# Designing a minibinder against a Methylobacterium DUF3828 protein

The target is a DUF3828 domain-containing protein from Methylobacterium, and the sequence shown may be just one domain of it. The site consists mostly of loops that mix acidic, polar and hydrophobic residues.

Target sequence: MRRRLGLCLLVGASLLASAPAGAAETGSPADFLRALYAHYPLRSGKASPVTDQPKAWLAEPLLGLILRDQKTARDTGEIASLDFDPVCACQDDAGLKGVGITVQGEEAAQAKATVKFRLGGAVAVRYDLVKTDAGWRVADIHTKDVPSLAALLKDAQK

Starting binder, 77 residues: MSVEEAVRLLGLPYEVSEEFRRLLRAVLYYFFRIADGEDTGEVRRRFREELEKFKEVFPYGARRAMRFMLRYVRARR

This is the structural model for those sequences.
């Protein structure tokens, strides 16, 4: 009865314990990217998370390059060099669906991953990730037409 | 230049929605009227209105379009 109610509590504890096995995450690269892509498709007028909240999503070298691109545009009144959302590799994310995340390699402080989705056609975005004291962050992004976003921005800033 | 040609020249890597095309079409319609000599206060006002709508819905698309429009104006000088 009361000890067999422990079976009911064990079932409840099993649900709590299964949370670590099924849903409980230790801040994995996949969980980080899942949280990033949960913003998509963006609501009308919203900027990419990586440009709206760069410190929350980016690490060096990309963080400094994005902040400098934004500062230069503010200071000069010119159009920012970044004219696409690097998370979707696009200007119109409305049809984005079918997100799949593959982590190709993970070390204690670095990971490489690919995110695939549909946006009219098949899209693949590759990520260089680093783990900071605040969690995982994007250090660089690689898309079909932009092999390194960091390199593109560094070149535009010369 | 047609709107369809301008969309190709923007170099968009992926398919865009009909709403994107509609808003872009409106911006370029007034832009080309200005560029072709119909540079009146009303046409400029309509251009700014359509550009603001486009920027509000597709901010990255608007950046790409503004860069195209600047290149177009510079090429004619």
């Amino acid at each position: 009865m009361r000890r067999r109610l422990g079976l009911c509590l064990l079932v409840g504890a099993s649900l709590l314990a299964s949370a670590p096995a099924g849903a409980a995450e230790t801040g994995s690269p996949a969980d980080f990217l899942r949280a990033l892509y949960a913003h998509y498709p963006l609501r009308s007028g919203k900027a990419s998370p990586v440009t709206d909240q760069p410190k929350a999503w980016l690490a060096e070298p990309l963080l400094g390059l994005i902040l400098r691109d934004q500062k230069t545009a503010r200071d000069t009144g010119e159009i920012a060099s970044l004219d696409f959302d690097p998370v979707c590799a696009c200007q119109d994310d409305a049809g984005l669906k079918g997100v799949g995340i593959t982590v190709q390699g993970e070390e204690a402080a670095q990971a490489k991953a690919t995110v695939k989705f549909r946006l009219g056609g098949a899209v693949a975005v590759r990520y260089d990730l680093v783990k900071t004291d605040a969690g995982w962050r994007v250090a660089d992004i690689h898309t079909k037409d932009v092999p390194s976003l960091a390199a593109l921005l560094k070149d535009a800033q010369k | 230049m047609s709107v369809e040609e301008a969309v190709r020249l923007l170099g968009l890597p992926y398919e865009v929605s009909e709403e994107f095309r509609r808003l872009l079409r409106a911006v370029l319609y007034y832009f080309f009227r200005i560029a072709d000599g119909e540079d009146t206060g009303e046409v400029r006002r309509r251009f700014r209105e359509e550009l603001e709508k486009f920027k509000e819905v597709f901010p990255y698309g608007a950046r790409r379009a503004m860069r195209f429009m600047l290149r177009y104006v510079r090429a004619r000088r």

Every structure and every effect on binding described here comes from computation, not experiment. Each step mutates the incumbent, the best design so far, and is compared with it. Mutations always refer to the binder.

## Helix 4 and the loops beside it

Problem 1. What does R63Q, in helix 4, do to the starting design?

Solution. Predicted binding is greatly reduced. Binder Arg63 lies against target Ile79 and Asp83 and hydrogen-bonds to the Leu82 backbone, whereas the glutamine variant cannot be placed reliably. Shorter and uncharged, glutamine probably lacks both the reach and the attraction to this acidic region.

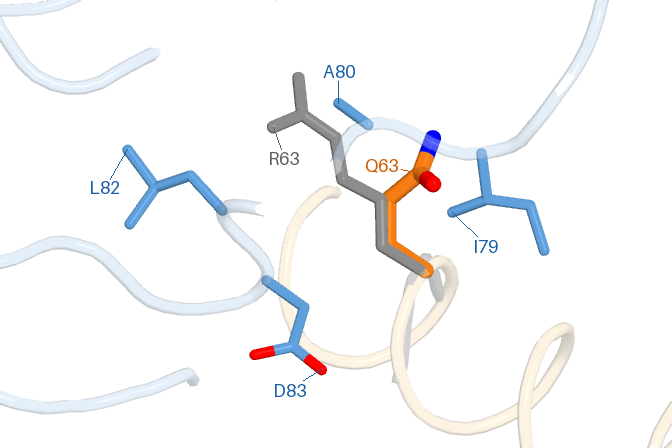
R63Q overlaid on the incumbent's pose near target Ile79, Leu82 and Asp83, with the old side chain gray, the new one orange and target residues blue. Each close-up shows one of several predicted models, with close polar atoms joined by dashes; the text goes by what most predictions agree on, which may be fewer bonds.

Problem 2. How does F20K/M66V, in helices 2 and 4, fare?

Solution. Computed binding goes down sharply. Binder Phe20 rests on target Gln91 and Asp92, and binder Met66 on target Ile79. The variant has no dependable bound structure. Losing the ring or shortening the methionine could each weaken packing, and the pair cannot be separated.

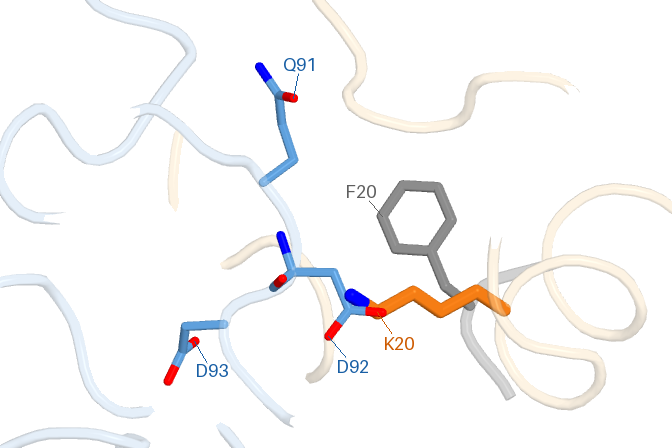
F20K overlaid on the incumbent's pose near target Gln91, Asp92 and Asp93.

Problem 3. What follows from L12F/V57A, in the loop after helix 1 and in helix 3?

Solution. The pair is expected to reduce affinity. Binder Phe12 meets target Gln91 as leucine does, and Ala57, like valine, only grazes target Ser44 and Gly45. Binder Tyr14 gains target Phe84 and binder Pro59 gains target Gly45, while binder Phe20 and Tyr60 lose their packing against target Asp92 and Ser48, respectively. These shifts do not clearly explain the result or single out either mutation.

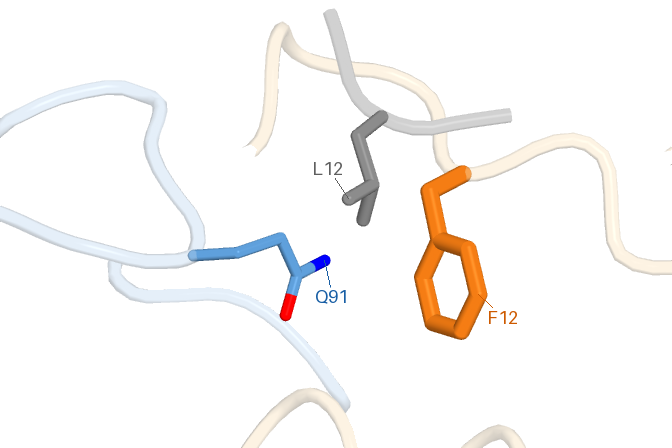
L12F beside target Gln91.

Problem 4. Y60H exchanges one ring for another early in helix 4. What is the effect?

Solution. Predicted binding falls steeply. Binder Tyr60 nestles among target Ser48, Asp83, Phe84, Asp85 and Gln91, hydrogen-bonding to Thr51 and the Ser48 backbone. With histidine, the binder's position is uncertain. The smaller, more polar ring probably cannot fill this space or reach the same partners.

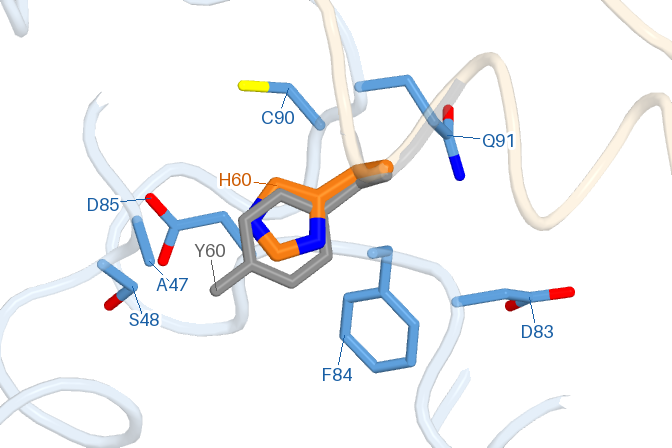
Y60H overlaid on the incumbent's pose among target Ser48, Asp83, Phe84, Asp85 and Gln91.

Problem 5. What happens with S17K/P59S, just before helix 2 and at the start of helix 4?

Solution. A large loss of affinity is expected. Binder Ser17 hydrogen-bonds to target Asp92 through both backbone and side chain, while Pro59 has no lasting contact. No reliable complex emerges for the variant. Lysine may be too long for serine's close bonding geometry, or the helix may depend on proline's rigidity.

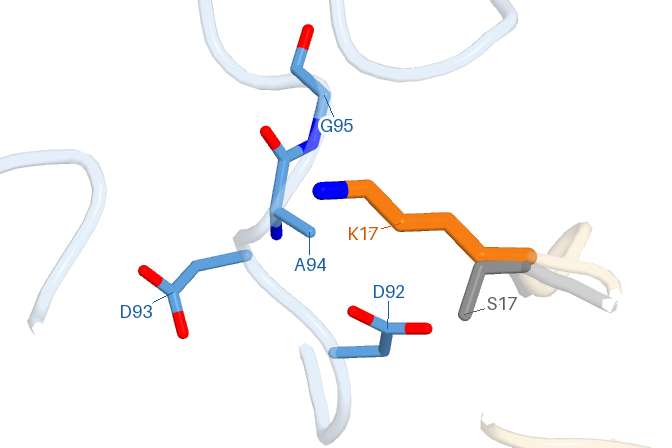
S17K overlaid on the incumbent's pose near target Asp92, Asp93 and Ala94.

## The target's Ile79–Asp83 stretch and the wider interface

Problem 6. How does R67K, in helix 4, compare with the incumbent?

Solution. Predicted binding is improved. Binder Arg67 lies against target Asp83, forms a salt bridge with it and hydrogen-bonds to the Ala80 backbone. Lysine keeps all of this, adding a hydrogen bond to the target's Ser81 backbone and packing against Ile79. Its compact charged tip may fit this loop better, apparently outweighing the loss of hydrogen bonds from binder Glu56 and Tyr60 to the backbones of target Gly45 and Ser48. R67K is carried forward.

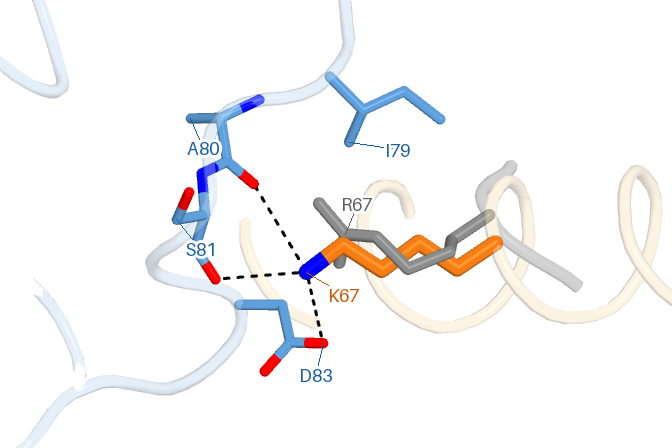
R67K beside target Ile79, Ala80, Ser81 and Asp83.

Problem 7. What does V16A/G61N, in the loop after helix 1 and in helix 4, do?

Solution. Computed binding drops a long way. Binder Val16 leans on target Asp92, but Ala16 has no stable partner. Where binder Gly61 just brushes target Gln91, Asn61 hydrogen-bonds to the backbone and side chain of target Asp145. The binder sits in a different pose, so these new bonds do not simply add to the old interface. Either mutation could drive the shift.

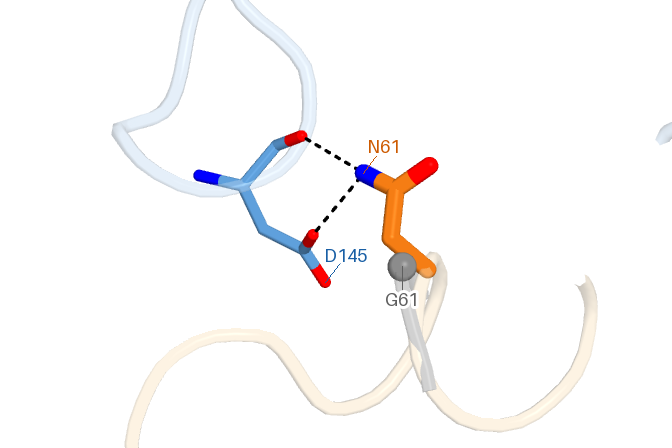
G61N near target Asp145, with the old binder overlaid on the new pose.

Problem 8. How do the neighboring helix 4 mutations Y60H/G61Q perform?

Solution. Predicted binding is much reduced. The variant has no trustworthy placement to replace binder Tyr60's fit against target Leu82 through Asp85 and its bond to Thr51. Y60H alone is very damaging in step 4, so this says little about putting glutamine where binder Gly61 skims target Gln91.

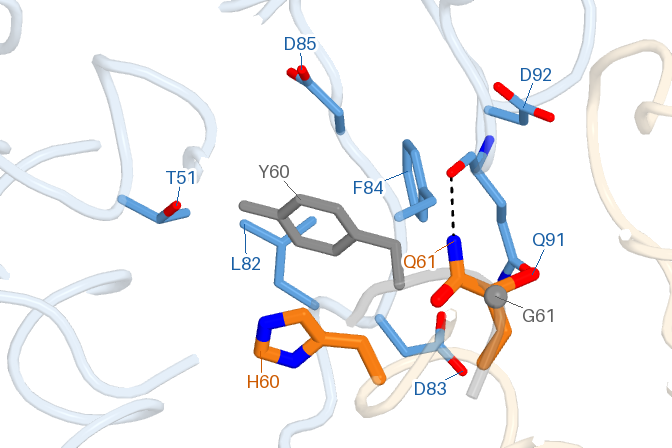
Y60H/G61Q near target Thr51, Asp83, Phe84 and Gln91.

Problem 9. Y14F removes a hydroxyl from the loop after helix 1. What results?

Solution. It is expected to reduce affinity. In the incumbent, binder Tyr14 lies against target Leu119 and Val123, whereas Phe14 touches target Ala89 instead. No hydrogen bond from the hydroxyl is evident, so it may matter by extending the side chain or positioning the ring on that hydrophobic patch.

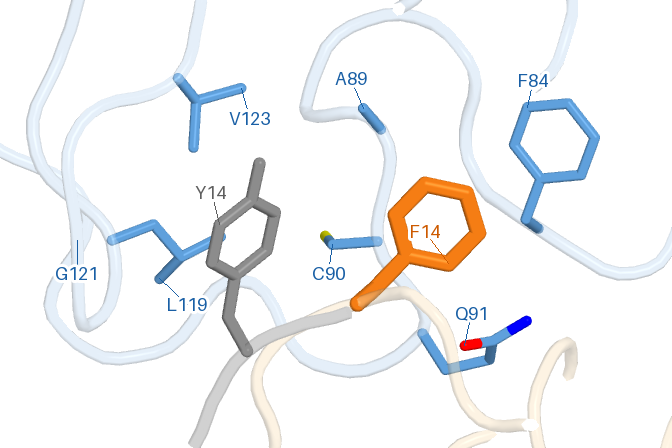
Y14F among target Ala89, Leu119 and Val123.

Problem 10. What is the effect of K67Y in helix 4?

Solution. Computed binding goes down. Binder Tyr67 still touches target Ile79 and Asp83, and it hydrogen-bonds to the Ile79 and Ala80 backbones. However, lysine's salt bridge to Asp83 and its bond to Ser81 are gone. Both lysine and arginine make that salt bridge, suggesting that positive charge is valuable here.

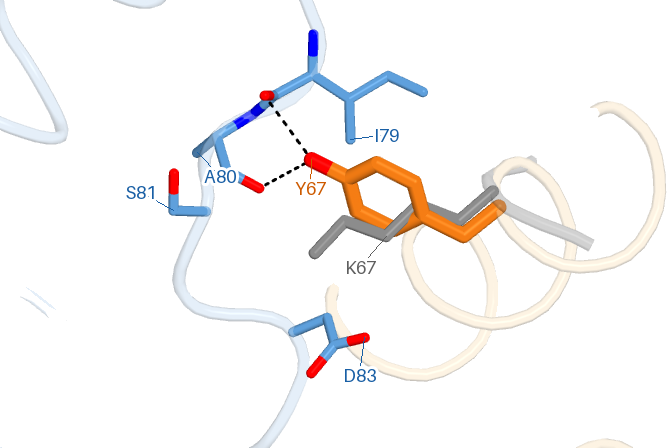
K67Y beside target Ile79, Ala80, Ser81 and Asp83.

## Along helix 4

Problem 11. What does G61S, early in helix 4, do by itself?

Solution. Predicted binding is severely reduced. Binder Gly61 has only a glancing contact with target Gln91, yet the serine variant cannot be positioned with confidence. That contact alone explains little. The spot may leave no room for a side chain or may need glycine's backbone freedom, which also fits the asparagine and glutamine variants.

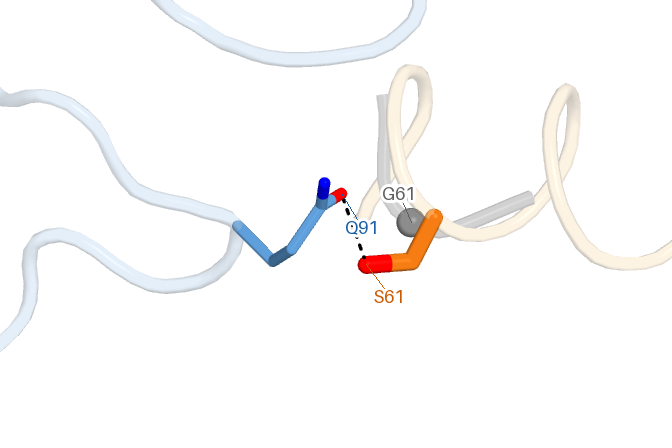
G61S beside target Gln91.

Problem 12. How does S17K/K67N, before helix 2 and in helix 4, fare?

Solution. Expected affinity falls sharply. The mutations alter both binder Ser17, which hydrogen-bonds to target Asp92, and binder Lys67, which pairs with target Asp83, and the resulting complex is uncertain. Neutral asparagine cannot form a salt bridge, but S17K also accompanies the large loss in step 5, so either could be responsible.

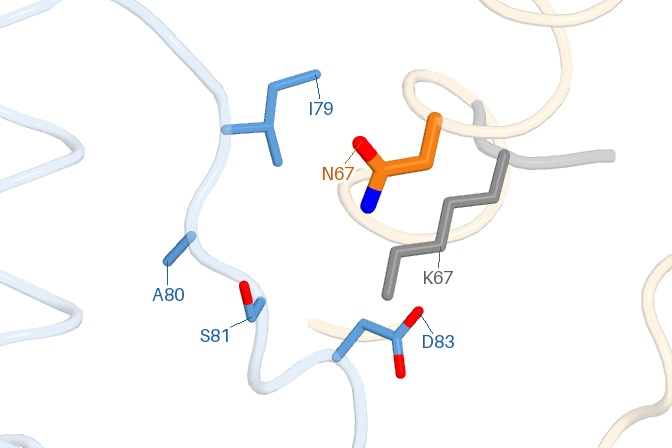
K67N near target Ile79, Ala80, Ser81 and Asp83.

Problem 13. What comes of Y60T/M66W, both in helix 4?

Solution. Computed binding goes far down, and no convincing bound arrangement remains. Threonine has a hydroxyl but is probably too short to span target Thr51 and Phe84 as binder Tyr60 does. Tryptophan may also crowd target Ile79, which binder Met66 touches. Their separate effects are unknown.

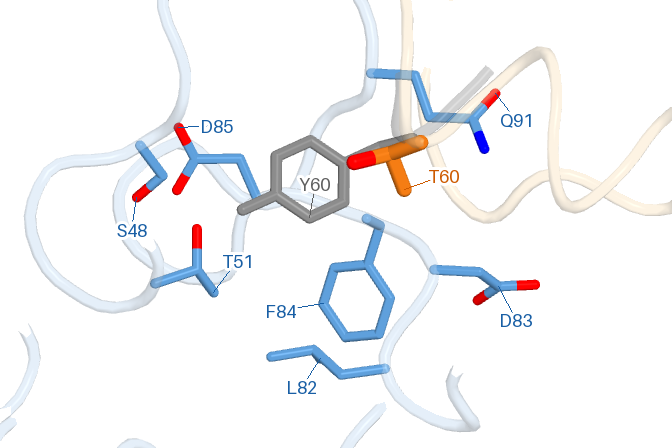
Y60T among target Ser48, Thr51, Asp83, Phe84 and Gln91.

Problem 14. Y60R puts a positive charge early in helix 4. What happens?

Solution. Predicted binding is greatly reduced. Binder Tyr60 touches target Asp83 and Asp85, so arginine might look complementary, but the variant finds no reliable pose. Charge apparently cannot replace a broad ring that also lies against target Phe84 and Gln91.

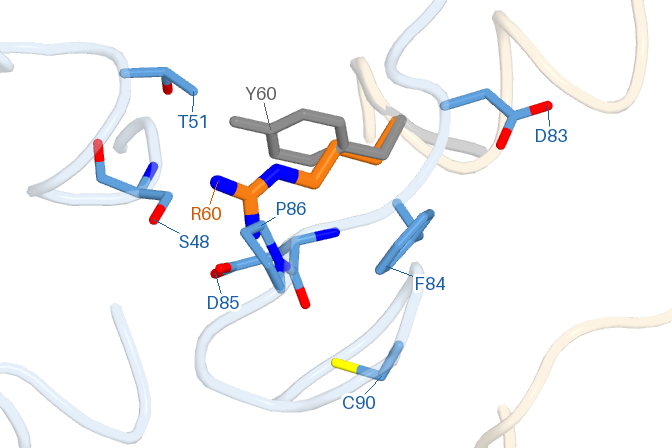
Y60R overlaid on the incumbent's pose near target Thr51, Asp83, Phe84 and Asp85.

Problem 15. And what of Y60E, a negative charge at the same position?

Solution. This too is expected to reduce affinity heavily, and the binder's placement is again unresolved. Glutamate gives up tyrosine's packing surface and may be repelled by target Asp83 and Asp85. Since arginine also fares badly, the loss of a large, mostly nonpolar side chain is the likelier common cause.

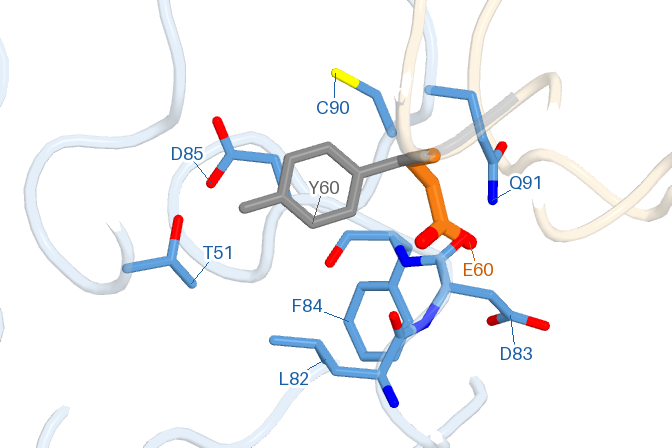
Y60E overlaid on the incumbent's pose near target Thr51, Asp83, Phe84 and Asp85.

## Helix 3, the loops and their neighbors

Problem 16. What does V7I/V57A, in helices 1 and 3, do?

Solution. The pair is expected to enhance affinity. Binder position 7 makes no persistent target contact as either residue. Val57 only skims target Ser44 and Gly45, whereas Ala57 forms a backbone-to-backbone hydrogen bond with Gly45, and binder Glu15 now touches target Gly120. Alanine may allow a closer approach while isoleucine adjusts the binder's own packing. Neither can take the credit alone, especially as V57A makes no such bond alongside L12F in step 3. Both are carried forward.

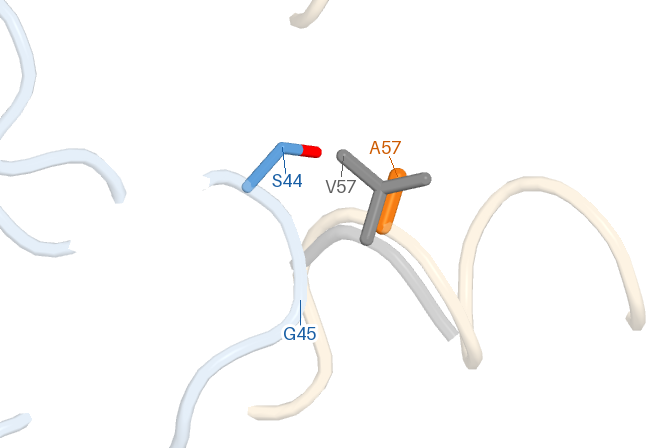
V57A beside target Ser44 and Gly45.

Problem 17. How does L12Y/F58M, in two binder loops, compare?

Solution. Predicted binding drops steeply. Binder Tyr12 loses leucine's contact with target Gln91, although Met58 meets target Asp92 as phenylalanine does. Binder Tyr14 moves from target Leu119 and Val123 toward Phe84, Cys90 and Gln91, and binder Val16 leaves target Asp92. A ring at position 12 may displace this loop, consistent with step 3, but F58M could also contribute.

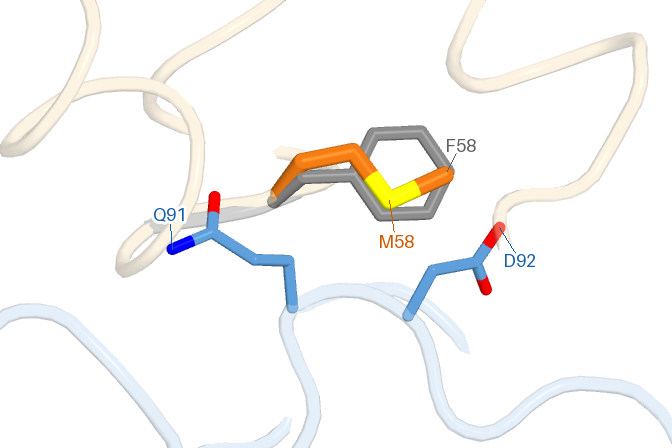
F58M beside target Gln91 and Asp92.

Problem 18. What is the effect of Y60M in helix 4?

Solution. Computed binding goes down, though less drastically than with the other replacements here. Binder Met60 keeps target Asp83, Phe84 and Gln91 and touches Leu82, but loses Ser48, Asp85 and the Thr51 hydrogen bond. Binder Arg63 also loses contact with target Ala80. A long hydrophobic chain seems to supply part of tyrosine's packing without its polar tip.

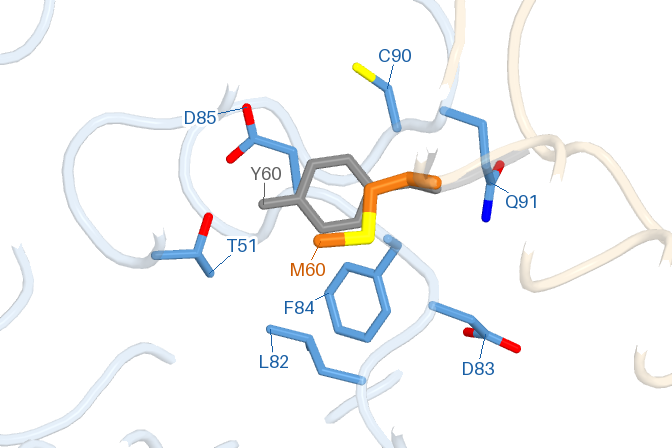
Y60M among target Thr51, Leu82, Asp83, Phe84 and Gln91.

## What the target asks of a binder

The best design is that of step 16, V7I/V57A/R67K. Its modelled interface is confident, and its predicted binding is greatly improved over the start.

Final sequence: MSVEEAIRLLGLPYEVSEEFRRLLRAVLYYFFRIADGEDTGEVRRRFREELEKFKEAFPYGARRAMKFMLRYVRARR

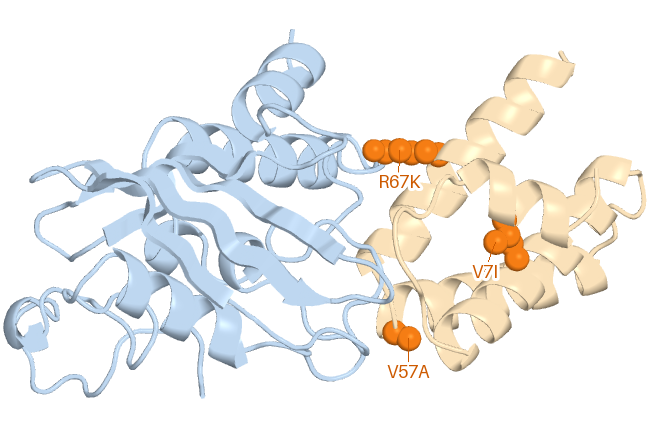
The whole final complex, with the target pale blue, the binder pale orange and the side chains that differ from the start as orange spheres.

The predictions favor an interface centered on binder helix 4. Tyr60 supplies a large ring against target Asp83–Asp85 and Gln91, with a hydrogen bond to Thr51, and its neighbor at position 61 is best left as glycine. Positive side chains at binder positions 63, 64 and 67 surround target Asp83. Arginine is preferred to glutamine at 63, and lysine to arginine or tyrosine at 67, while the Arg64 salt bridge is untested.

On the flanks, the predictions favor binder Tyr14 against target Leu119 and Val123, and Ala57, paired with Ile7, close to target Gly45. Binder Leu12, Val16, Ser17, Phe20 and Phe58 cover target Gln91 and Asp92, and binder Met66 covers target Ile79. These six are changed only in paired mutations, so the case for each is less certain.

The computed results argue against replacing binder Tyr60, adding a side chain at 61, removing the charge at 63 or 67, or dropping the Tyr14 hydroxyl. More tentatively, they disfavor rings at position 12 and lysine at 17. A nearby target aspartate is not reason enough to add a positive charge, since shape and reach appear to matter as well.